# Covering a Greasy Helical Surface Ringed by Charge

A binder for this target faces two chemical demands at once. The site, on a DNA packaging protein, is mostly helical and offers oily side chains that favor hydrophobic cover. Between and around them stand arginines and aspartates, which reward an opposite charge and resist a matching one. Small polar residues add chances for hydrogen bonds. Each position must therefore be matched to its own neighbors.

Read every binding effect below as a forecast: structures and outcomes alike are computed, and nothing is measured.

Target sequence: MIISIEEGRNALRVDGDYNDDIIKPLIESIPEYLYLTTGHDWDDGKETHPLAKTTAKFVLQLWFDPQTDDSIRLKRTIDGLLVSLTALGRTQNG

Starting binder: EFTLEDFLDILRKFFEGFARNTDDPEDIDPLEEAFISFEEVFSDPNVDEEDIEKVIERFLDFFAEVYGDDNDKDLREDIKSSFLSLFKLAISN

This is the structural model for those sequences.
Amino acid sequence: MIISIEEGRNALRVDGDYNDDIIKPLIESIPEYLYLTTGHDWDDGKETHPLAKTTAKFVLQLWFDPQTDDSIRLKRTIDGLLVSLTALGRTQNG
Amino acid sequence: EFTLEDFLDILRKFFEGFARNTDDPEDIDPLEEAFISFEEVFSDPNVDEEDIEKVIERFLDFFAEVYGDDNDKDLREDIKSSFLSLFKLAISN
Repeated sequence: MIISIEEGRNALRVDGDYNDDIIKPLIESIPEYLYLTTGHDWDDGKETHPLAKTTAKFVLQLWFDPQTDDSIRLKRTIDGLLVSLTALGRTQNG
Repeated sequence: EFTLEDFLDILRKFFEGFARNTDDPEDIDPLEEAFISFEEVFSDPNVDEEDIEKVIERFLDFFAEVYGDDNDKDLREDIKSSFLSLFKLAISN
């Protein structure tokens, strides 16, 4: 996983496990989403890159509550982070 | 190897990814100021950590104008920390 359930709860500012049924499936979907959108495996068993963690937290925030006033601006930030993460992945492949 | 050129390209692409989805005239002036700061950094072969931090802080100021809510402060700091961590990696090579 890119982020833990506790990291996800903190990013969403929720306490306890009441929302885990929603949060956990979303977190479990993030590694494949990042792989498909950046062309690089960010969940490869090594220490997770800080930029990949940051991107995952933004993606989780969008997926958890996509109908907020901030969703368009949040998607804009995510698009920038995905472009950056794609470039970073290419530097690691040579 | 992860180089300073790689880092500057990643930072530029982050800004370009963000900017390509804005048509709002009110976003143009702060965006142009951020671009000027980037061009100065990207043109200077002697760029250091202080220069990069100023560019990132200008981005964070622009993000604060766009988001307008304290709820995003922790995630905003995560962006700053992530790019500073990448810069420190680049200059250590």

On the target, L51, F58, L81 and L88 supply much of the oily surface, while R13, D70, R73, R76 and D79 supply the charge. The binder meets them mainly through helix 1 (F14, F18) and helix 4 (L75, D78, I79, S82), with helix 3 and the loops touching the charged residues. Each mutant below is compared with the best design so far, which at first is the starting binder.

## Binder loop N21 and target corner P50

Question 1. Is the binding of the binder to the target lower or higher after N21Y + F62V?

Prediction: Far lower, so the starting binder stays in place. In it, loop residue N21 hydrogen-bonds to target D79 and, through its backbone, to target R76. F62, on helix 3, has no steady target contact. The model does not place the mutant's interface reliably, so contacts cannot say which mutation does the harm. One inference is that bulky Y21 fits poorly where a small polar side chain sat.

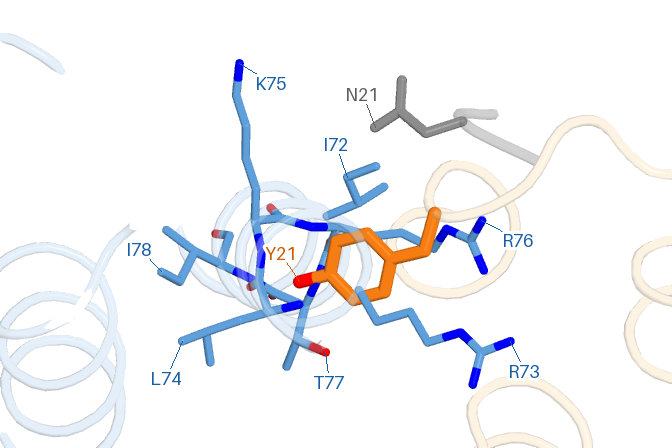
N21Y laid onto the earlier design's pose, with the old side chain in gray, the new one in orange and target residues, including R73, R76 and T77, in blue. Here and below, any dashes link polar atoms that lie close in one sampled model; the discussion ignores those that don't recur across predictions.

Question 2. Could you describe how the R20Q + S82N mutant fares against the best design so far?

Prediction: It fares about equally, and neither mutation is carried forward. On helix 4, S82 hydrogen-bonds to target T54 and to the backbone of target P50, and lies against P50 and L51. N82 keeps all of this except the bond to P50's backbone. R20, on helix 1, only grazes target V83, and Q20 loses even that. The near-tie plausibly reflects one polar side chain standing in for another at position 82.

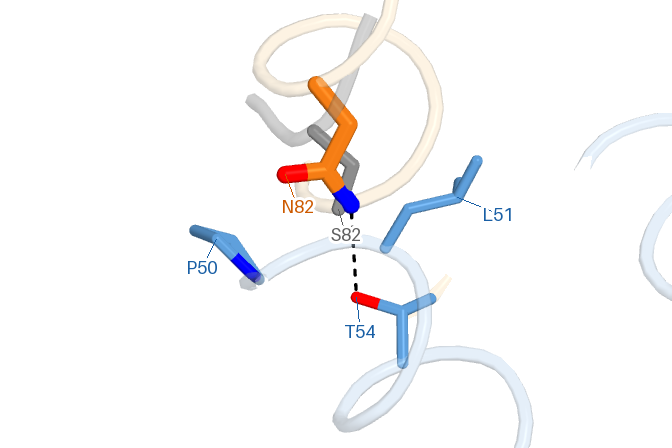
S82N beside target P50, L51 and T54.

Question 3. Does binding get worse or better with the I10V + Y67Q + I79L + S82A mutant?

Prediction: Worse, most likely; the best design so far is unchanged. Before mutation, I10 covers target S84, A87 and L88, Y67 contacts R73, L74 and T77, I79 covers F58, and S82 makes its hydrogen bonds near P50. The mutant's own contacts are too uncertain to read. A82 cannot make a side-chain hydrogen bond, which may contribute, but four mutations arrive together and none can be singled out.

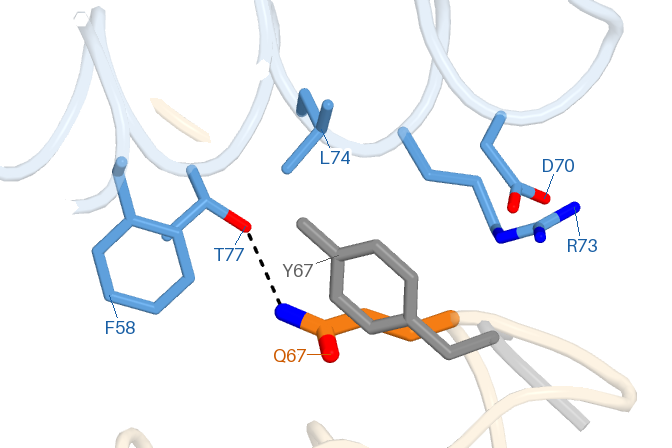
Y67Q near target F58, D70, R73, L74 and T77.

## Binder helix 4 beside target F58 and D70

Question 4. Assuming the V66S + L75V mutant were built, would it beat the best design so far at binding the target?

Prediction: Probably not; it would fall far short, and both mutations are dropped. L75, on helix 4, covers target K57 and F58. V66, on helix 3, lies against target R73 and hydrogen-bonds to it through its backbone. The new interface is not modelled with confidence. Both replacements reduce hydrophobic bulk, a plausible cost beside these residues, though the pair cannot be separated.

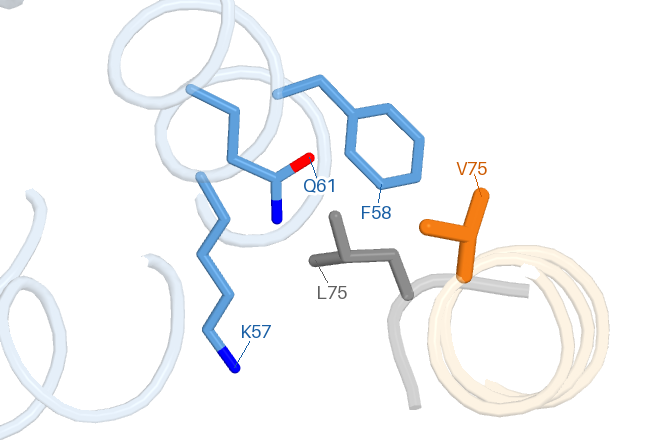
L75V beside target K57, F58 and Q61.

Question 5. Should I expect F2Y + V66I + N71E + S82F to boost binding?

Prediction: No, expect a steep decline, with nothing carried forward. F2, near the binder's start, covers target L88 and T91; V66 meets R73; N71 lightly touches R13; S82 bonds near P50 and T54. No dependable contacts are available for the mutant. F82 is larger than serine and has no side-chain group for hydrogen bonding, so a poor match there is a reasonable inference, but not an isolated one.

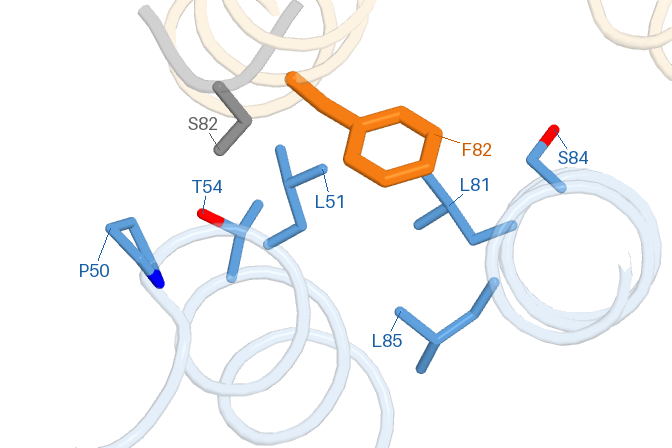
S82F near target P50, L51, T54, L81, S84 and L85.

Question 6. Is predicted binding lower or higher after D6L + D72G?

Prediction: Far lower, and the starting binder remains the best design so far. D72, on helix 4, hydrogen-bonds to target Q61 but also sits near target D70, a like charge. D6, on helix 1, lies against target T91. Glycine removes the repulsion and the hydrogen bond together, since it has no side chain, and losing the bond may matter more. With the mutant's interface unresolved and D6L present too, that remains a guess.

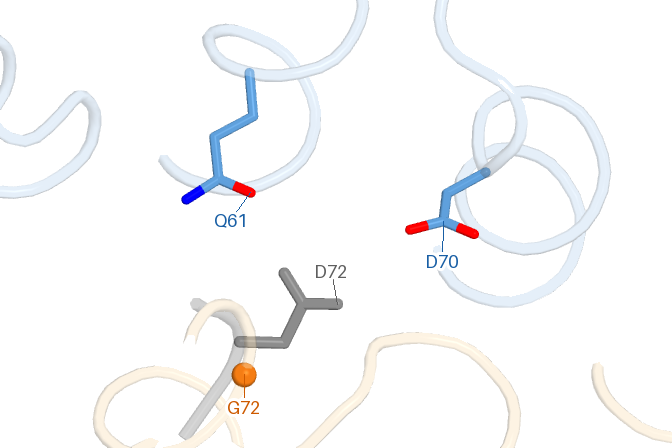
D72G near target Q61 and D70.

## Binder helix 1 at target G80, binder helix 4 at target T77

Question 7. How, does the I10M + F14K mutant fare against the best design so far?

Prediction: It fares far worse, so I10 and F14 stay. Both sit on helix 1 and hydrogen-bond to target S84 through their backbones. I10 also covers S84, A87 and L88, while F14 covers G80 and L81. The model gives no trustworthy picture of the replacements. A likely problem is K14, which puts a positive charge where an aromatic ring met an oily surface, although I10M may share the blame.

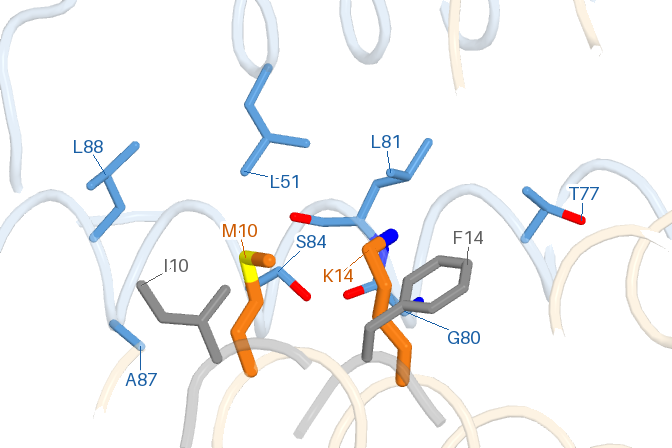
F14K and I10M laid onto the earlier design's pose, near target L51, T77, G80, L81, S84, A87 and L88.

Question 8. Can you tell me whether binding gets worse or better with the E1S + R76Y mutant?

Prediction: Better, most likely, and by a large margin. Both mutations are carried forward. The binder's R76, on helix 4, makes no steady contact; Y76 covers target F58 and T77 and hydrogen-bonds to T77. Position 1 touches nothing steadily before or after. The natural inference is that an aromatic ring with a hydroxyl suits this mixed oily and polar spot, though the two mutations are not tested apart.

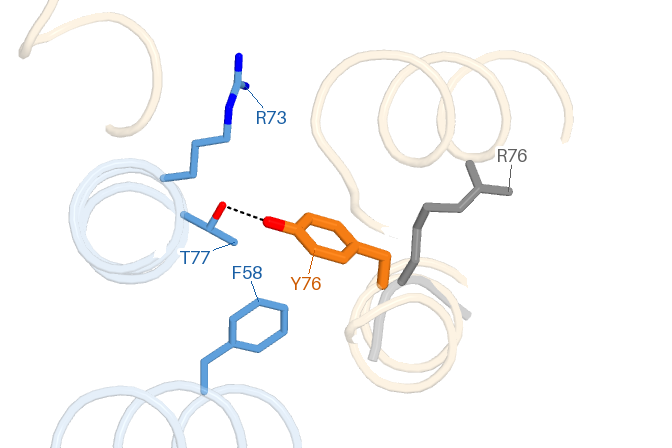
R76Y near target F58, R73 and T77.

Question 9. Assuming the F63Y + S82A mutant were built, would it outbind the best design so far?

Prediction: Probably not; it would fall short, and F63 and S82 are kept. On helix 3, Y63 gains a hydrogen bond to target T77, where F63 only brushes past. On helix 4, A82 still lies against target P50 and L51 but gives up the hydrogen bonds to P50's backbone and T54. Those losses may outweigh the gain, because alanine's side chain cannot form such bonds.

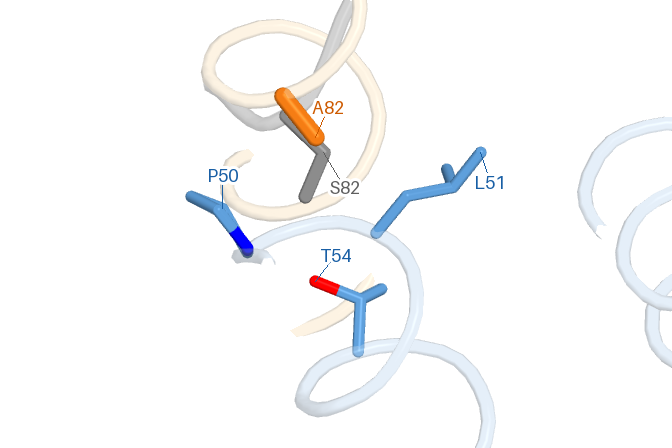
S82A beside target P50, L51 and T54.

## Around target R73, D79 and F58

Question 10. Should I expect D23E + Y67Q to boost binding?

Prediction: Yes, a boost is likely, and both mutations join the best design so far. On helix 3, Y67 now only grazes target R73, whereas Q67 hydrogen-bonds to it through its backbone. In the loop, E23 comes lightly against target R76. Yet I10, F14 and F18 all lose backbone hydrogen bonds to the target. With gains and losses mixed, the contacts do not settle why the mutant improves.

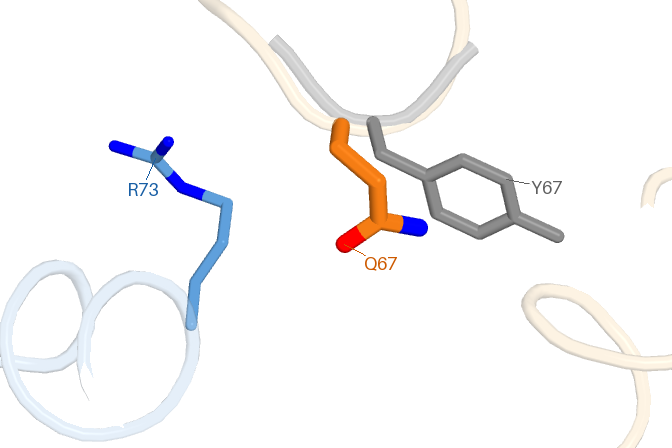
Y67Q beside target R73.

Question 11. Is predicted binding lower or higher after N21Y + E40K + N71K + F87A?

Prediction: Far lower, and all four mutations are discarded. Y21 rests against target D79 but loses N21's hydrogen bond to it. K71, on helix 4, gains a salt bridge with target D70 and a backbone hydrogen bond to target R13. Positions 40 and 87 have no steady target contact in either version. Elsewhere, the binder's D69 loses its salt bridge with target R73. These changes do not explain so large a drop.

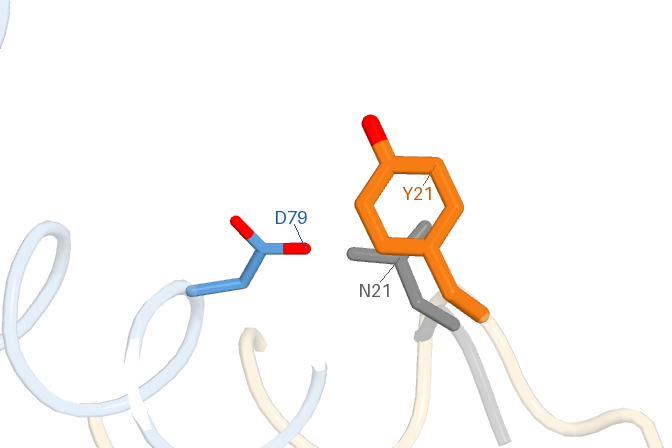
N21Y beside target D79.

Question 12. How does the T22R + I79T mutant compare, briefly, with the best design so far?

Prediction: It fares worse, so T22 and I79 remain. On helix 4, I79 lies firmly against target F58 and L81; T79 merely skims them and T54. In the loop, position 22 touches target R76 only lightly either way. The smaller, more polar threonine probably covers this oily patch less well, though T22R also places a positive charge near an arginine.

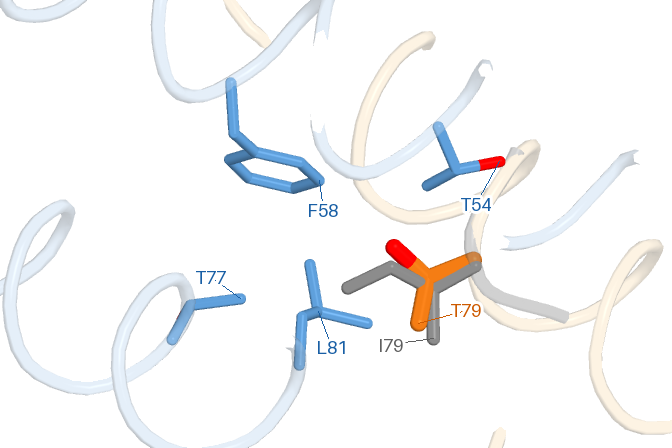
I79T near target T54, F58, T77 and L81.

Question 13. Does binding to the target get worse or better with the G17S + Y76F mutant?

Prediction: Worse, most likely; G17 and Y76 are retained. F76 still covers target F58 and T77 but loses the hydrogen bonds Y76 makes to R73 and T77. On helix 1, S17 adds a side-chain hydrogen bond to the backbone of target G80. The missing hydroxyl at position 76 is a plausible reason for the decline, if not a proven one, since G17S comes along with it.

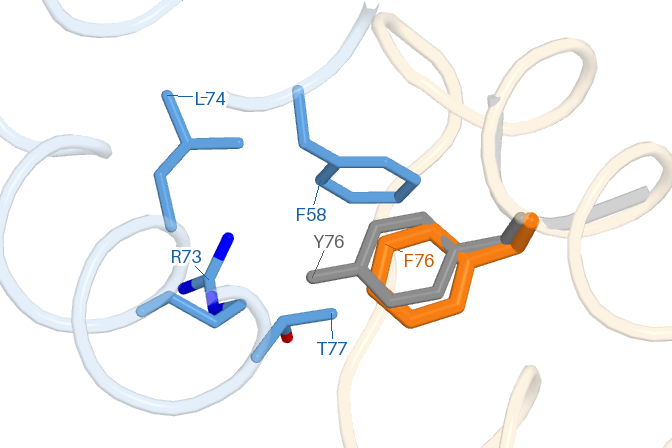
Y76F near target F58, R73, L74 and T77.

Question 14. If the F18T + N21Y + T22V + Y76F mutant were built, would it beat the best design so far?

Prediction: Probably not; it would fall far short, and none of the four is kept. F76 again loses tyrosine's hydrogen bonds to target R73 and T77. Y21 gains contact with target K75 and R76 while still bonding to D79, and T18 keeps its place against R76. V22 grazes R76 much as T22 does. The lost hydroxyl may contribute, but the contacts leave the size of the drop largely unexplained.

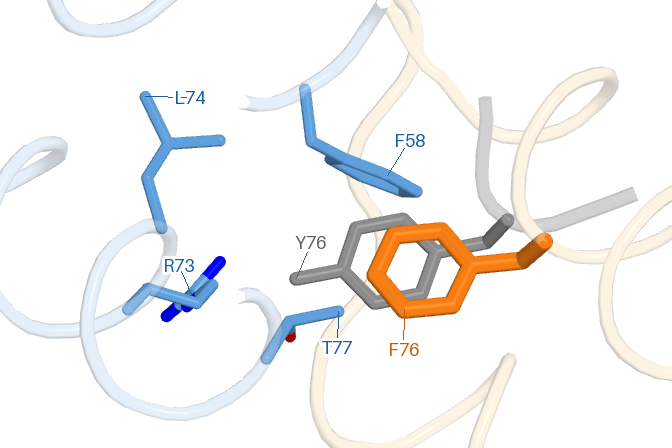
Y76F, from the four-mutation variant, near target F58, R73, L74 and T77.

## The charged edge at target D70

Question 15. Should I expect K13A + D69S to boost binding?

Prediction: Yes, a boost is likely, and both mutations are carried forward. The binder's D69, in the loop before helix 4, forms a salt bridge with target R73 but sits close to target D70, a like charge. S69 hydrogen-bonds to R73 instead. On helix 1, A13 still meets target V83 but no longer A87. Relief from the repulsion at D70 is a fair inference, though K13A may also play a part.

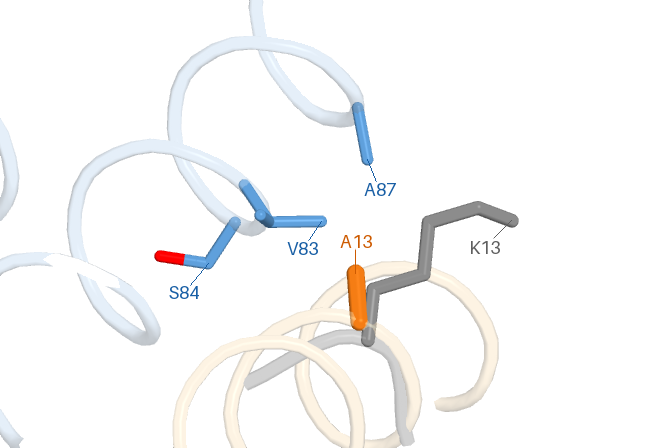
K13A near target V83, S84 and A87.

Question 16. Is binding lower or higher after I10T + S43N + N71R + D72T?

Prediction: Higher, and all four mutations enter the best design so far. T10 keeps to target S84, with a backbone hydrogen bond, but leaves A87 and L88. R71 forms a salt bridge with target D70. D72 gives up a salt bridge with target R73, and T72 lies against D70. Position 43 touches nothing steadily. R71's charge suits D70, yet K71 forms the same pairing in a far weaker mutant, so it cannot be credited alone.

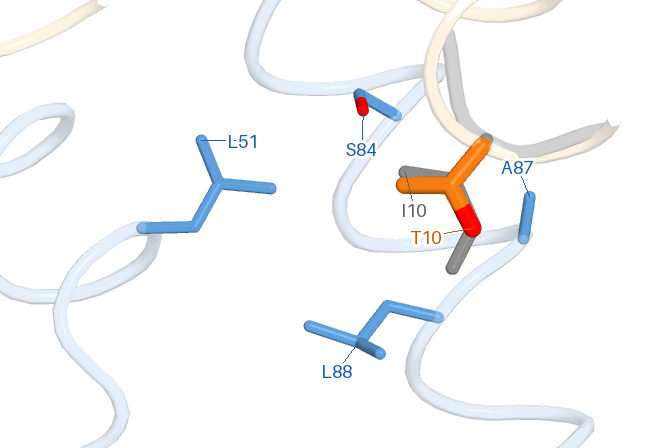
I10T near target L51, S84, A87 and L88.

Question 17. How, in brief, does the F63Q + Q67R + T72A + I79L mutant fare against the best design so far?

Prediction: It fares far worse, and all four mutations are dropped. Q63 only skims target T77, which F63 covers. R67 loses Q67's contact with target R73 and just touches D70. A72 contacts D70 more weakly than T72, while L79 holds on to F58 and L81. The salt bridge from R71 to D70 also disappears. A positive side chain so near R73 is one plausible cost among several.

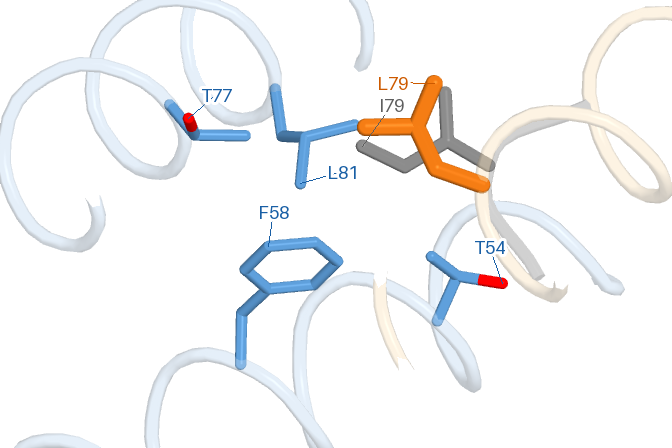
I79L near target T54, F58, T77 and L81.

Question 18. Can you say whether binding gets worse or better with the Q67M + R71G mutant?

Prediction: Most likely neither, so Q67 and R71 stay. M67 lies against target R73 just as Q67 does. G71 loses the salt bridge with target D70 and merely touches R13. V66 gains a backbone hydrogen bond to R73, while D27 loses its salt bridge with target R76. Preserved contact at position 67 may help hold the level, and the R71 salt bridge does not look indispensable.

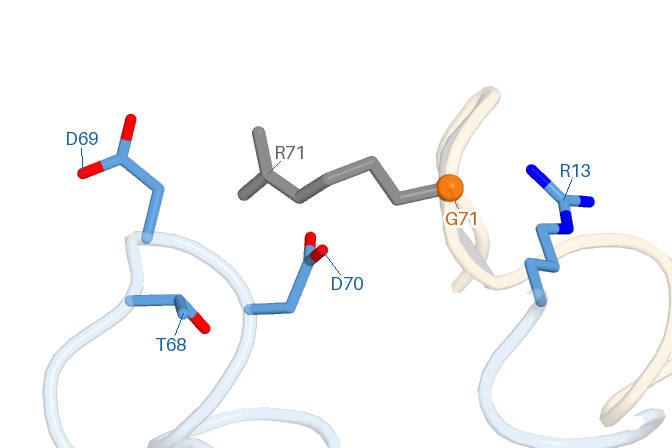
R71G near target R13, T68, D69 and D70.

## The finished interface

The overall best is the mutant from Question 16. It is predicted to bind far better than the starting binder and differs from it by E1S, I10T, K13A, D23E, S43N, Y67Q, D69S, N71R, D72T and R76Y.

Final binder: SFTLEDFLDTLRAFFEGFARNTEDPEDIDPLEEAFISFEEVFNDPNVDEEDIEKVIERFLDFFAEVQGSDRTKDLYEDIKSSFLSLFKLAISN

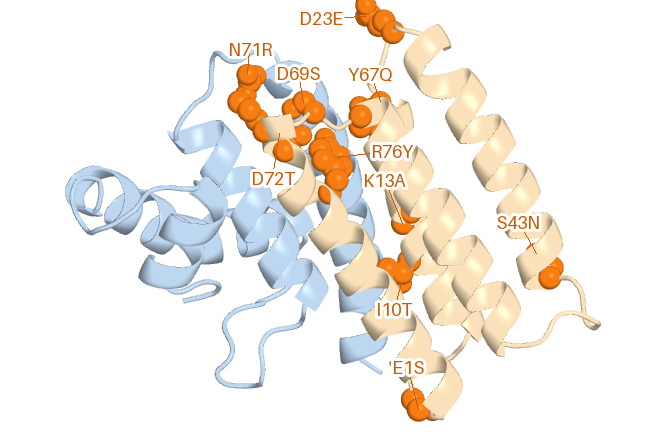
The whole final complex, with the target in pale blue, the binder in pale orange and the side chains that differ from the start as orange spheres.

## What this target wants from a binder

The predictions favor helix 4 as the main contact strip. Position 76 appears to want an aromatic ring that can also hydrogen-bond: tyrosine arrives with a large gain, and phenylalanine appears only in weaker mutants. Position 82 favors a small polar side chain near target P50 and T54. Asparagine roughly holds the level there, while alanine and phenylalanine occur in declines. Leucine at 75 and isoleucine at 79 suit the oily surface around target F58; valine at 75 and threonine at 79 both accompany losses.

On helix 1, F14 and F18 are best left aromatic on present evidence, and a lysine at 14 looks risky. Position 10 is less simple, since threonine sits in an improved mutant while valine and methionine sit in weaker ones. In the loop, N21 is worth keeping: tyrosine there appears in three far weaker mutants, though never alone.

Near target R73 and D70, charge needs care. Position 67 accepts glutamine, and methionine in a mutant that holds level, but arginine comes with a large loss. Serine at 69 and threonine at 72 belong to improved mutants, and both remove a negative charge from the neighborhood of D70. Position 71 stays open, because a salt bridge to D70 appears in both stronger and weaker mutants. The acids D27, D74 and D78 pair with target arginines or lysine in the final model; they are never mutated here, so keeping them is sensible but untested.

Above all, the predictions favor matching each side chain to its neighbors over simply adding contacts. Most mutations here travel in company, so these preferences are starting points for single-mutation tests.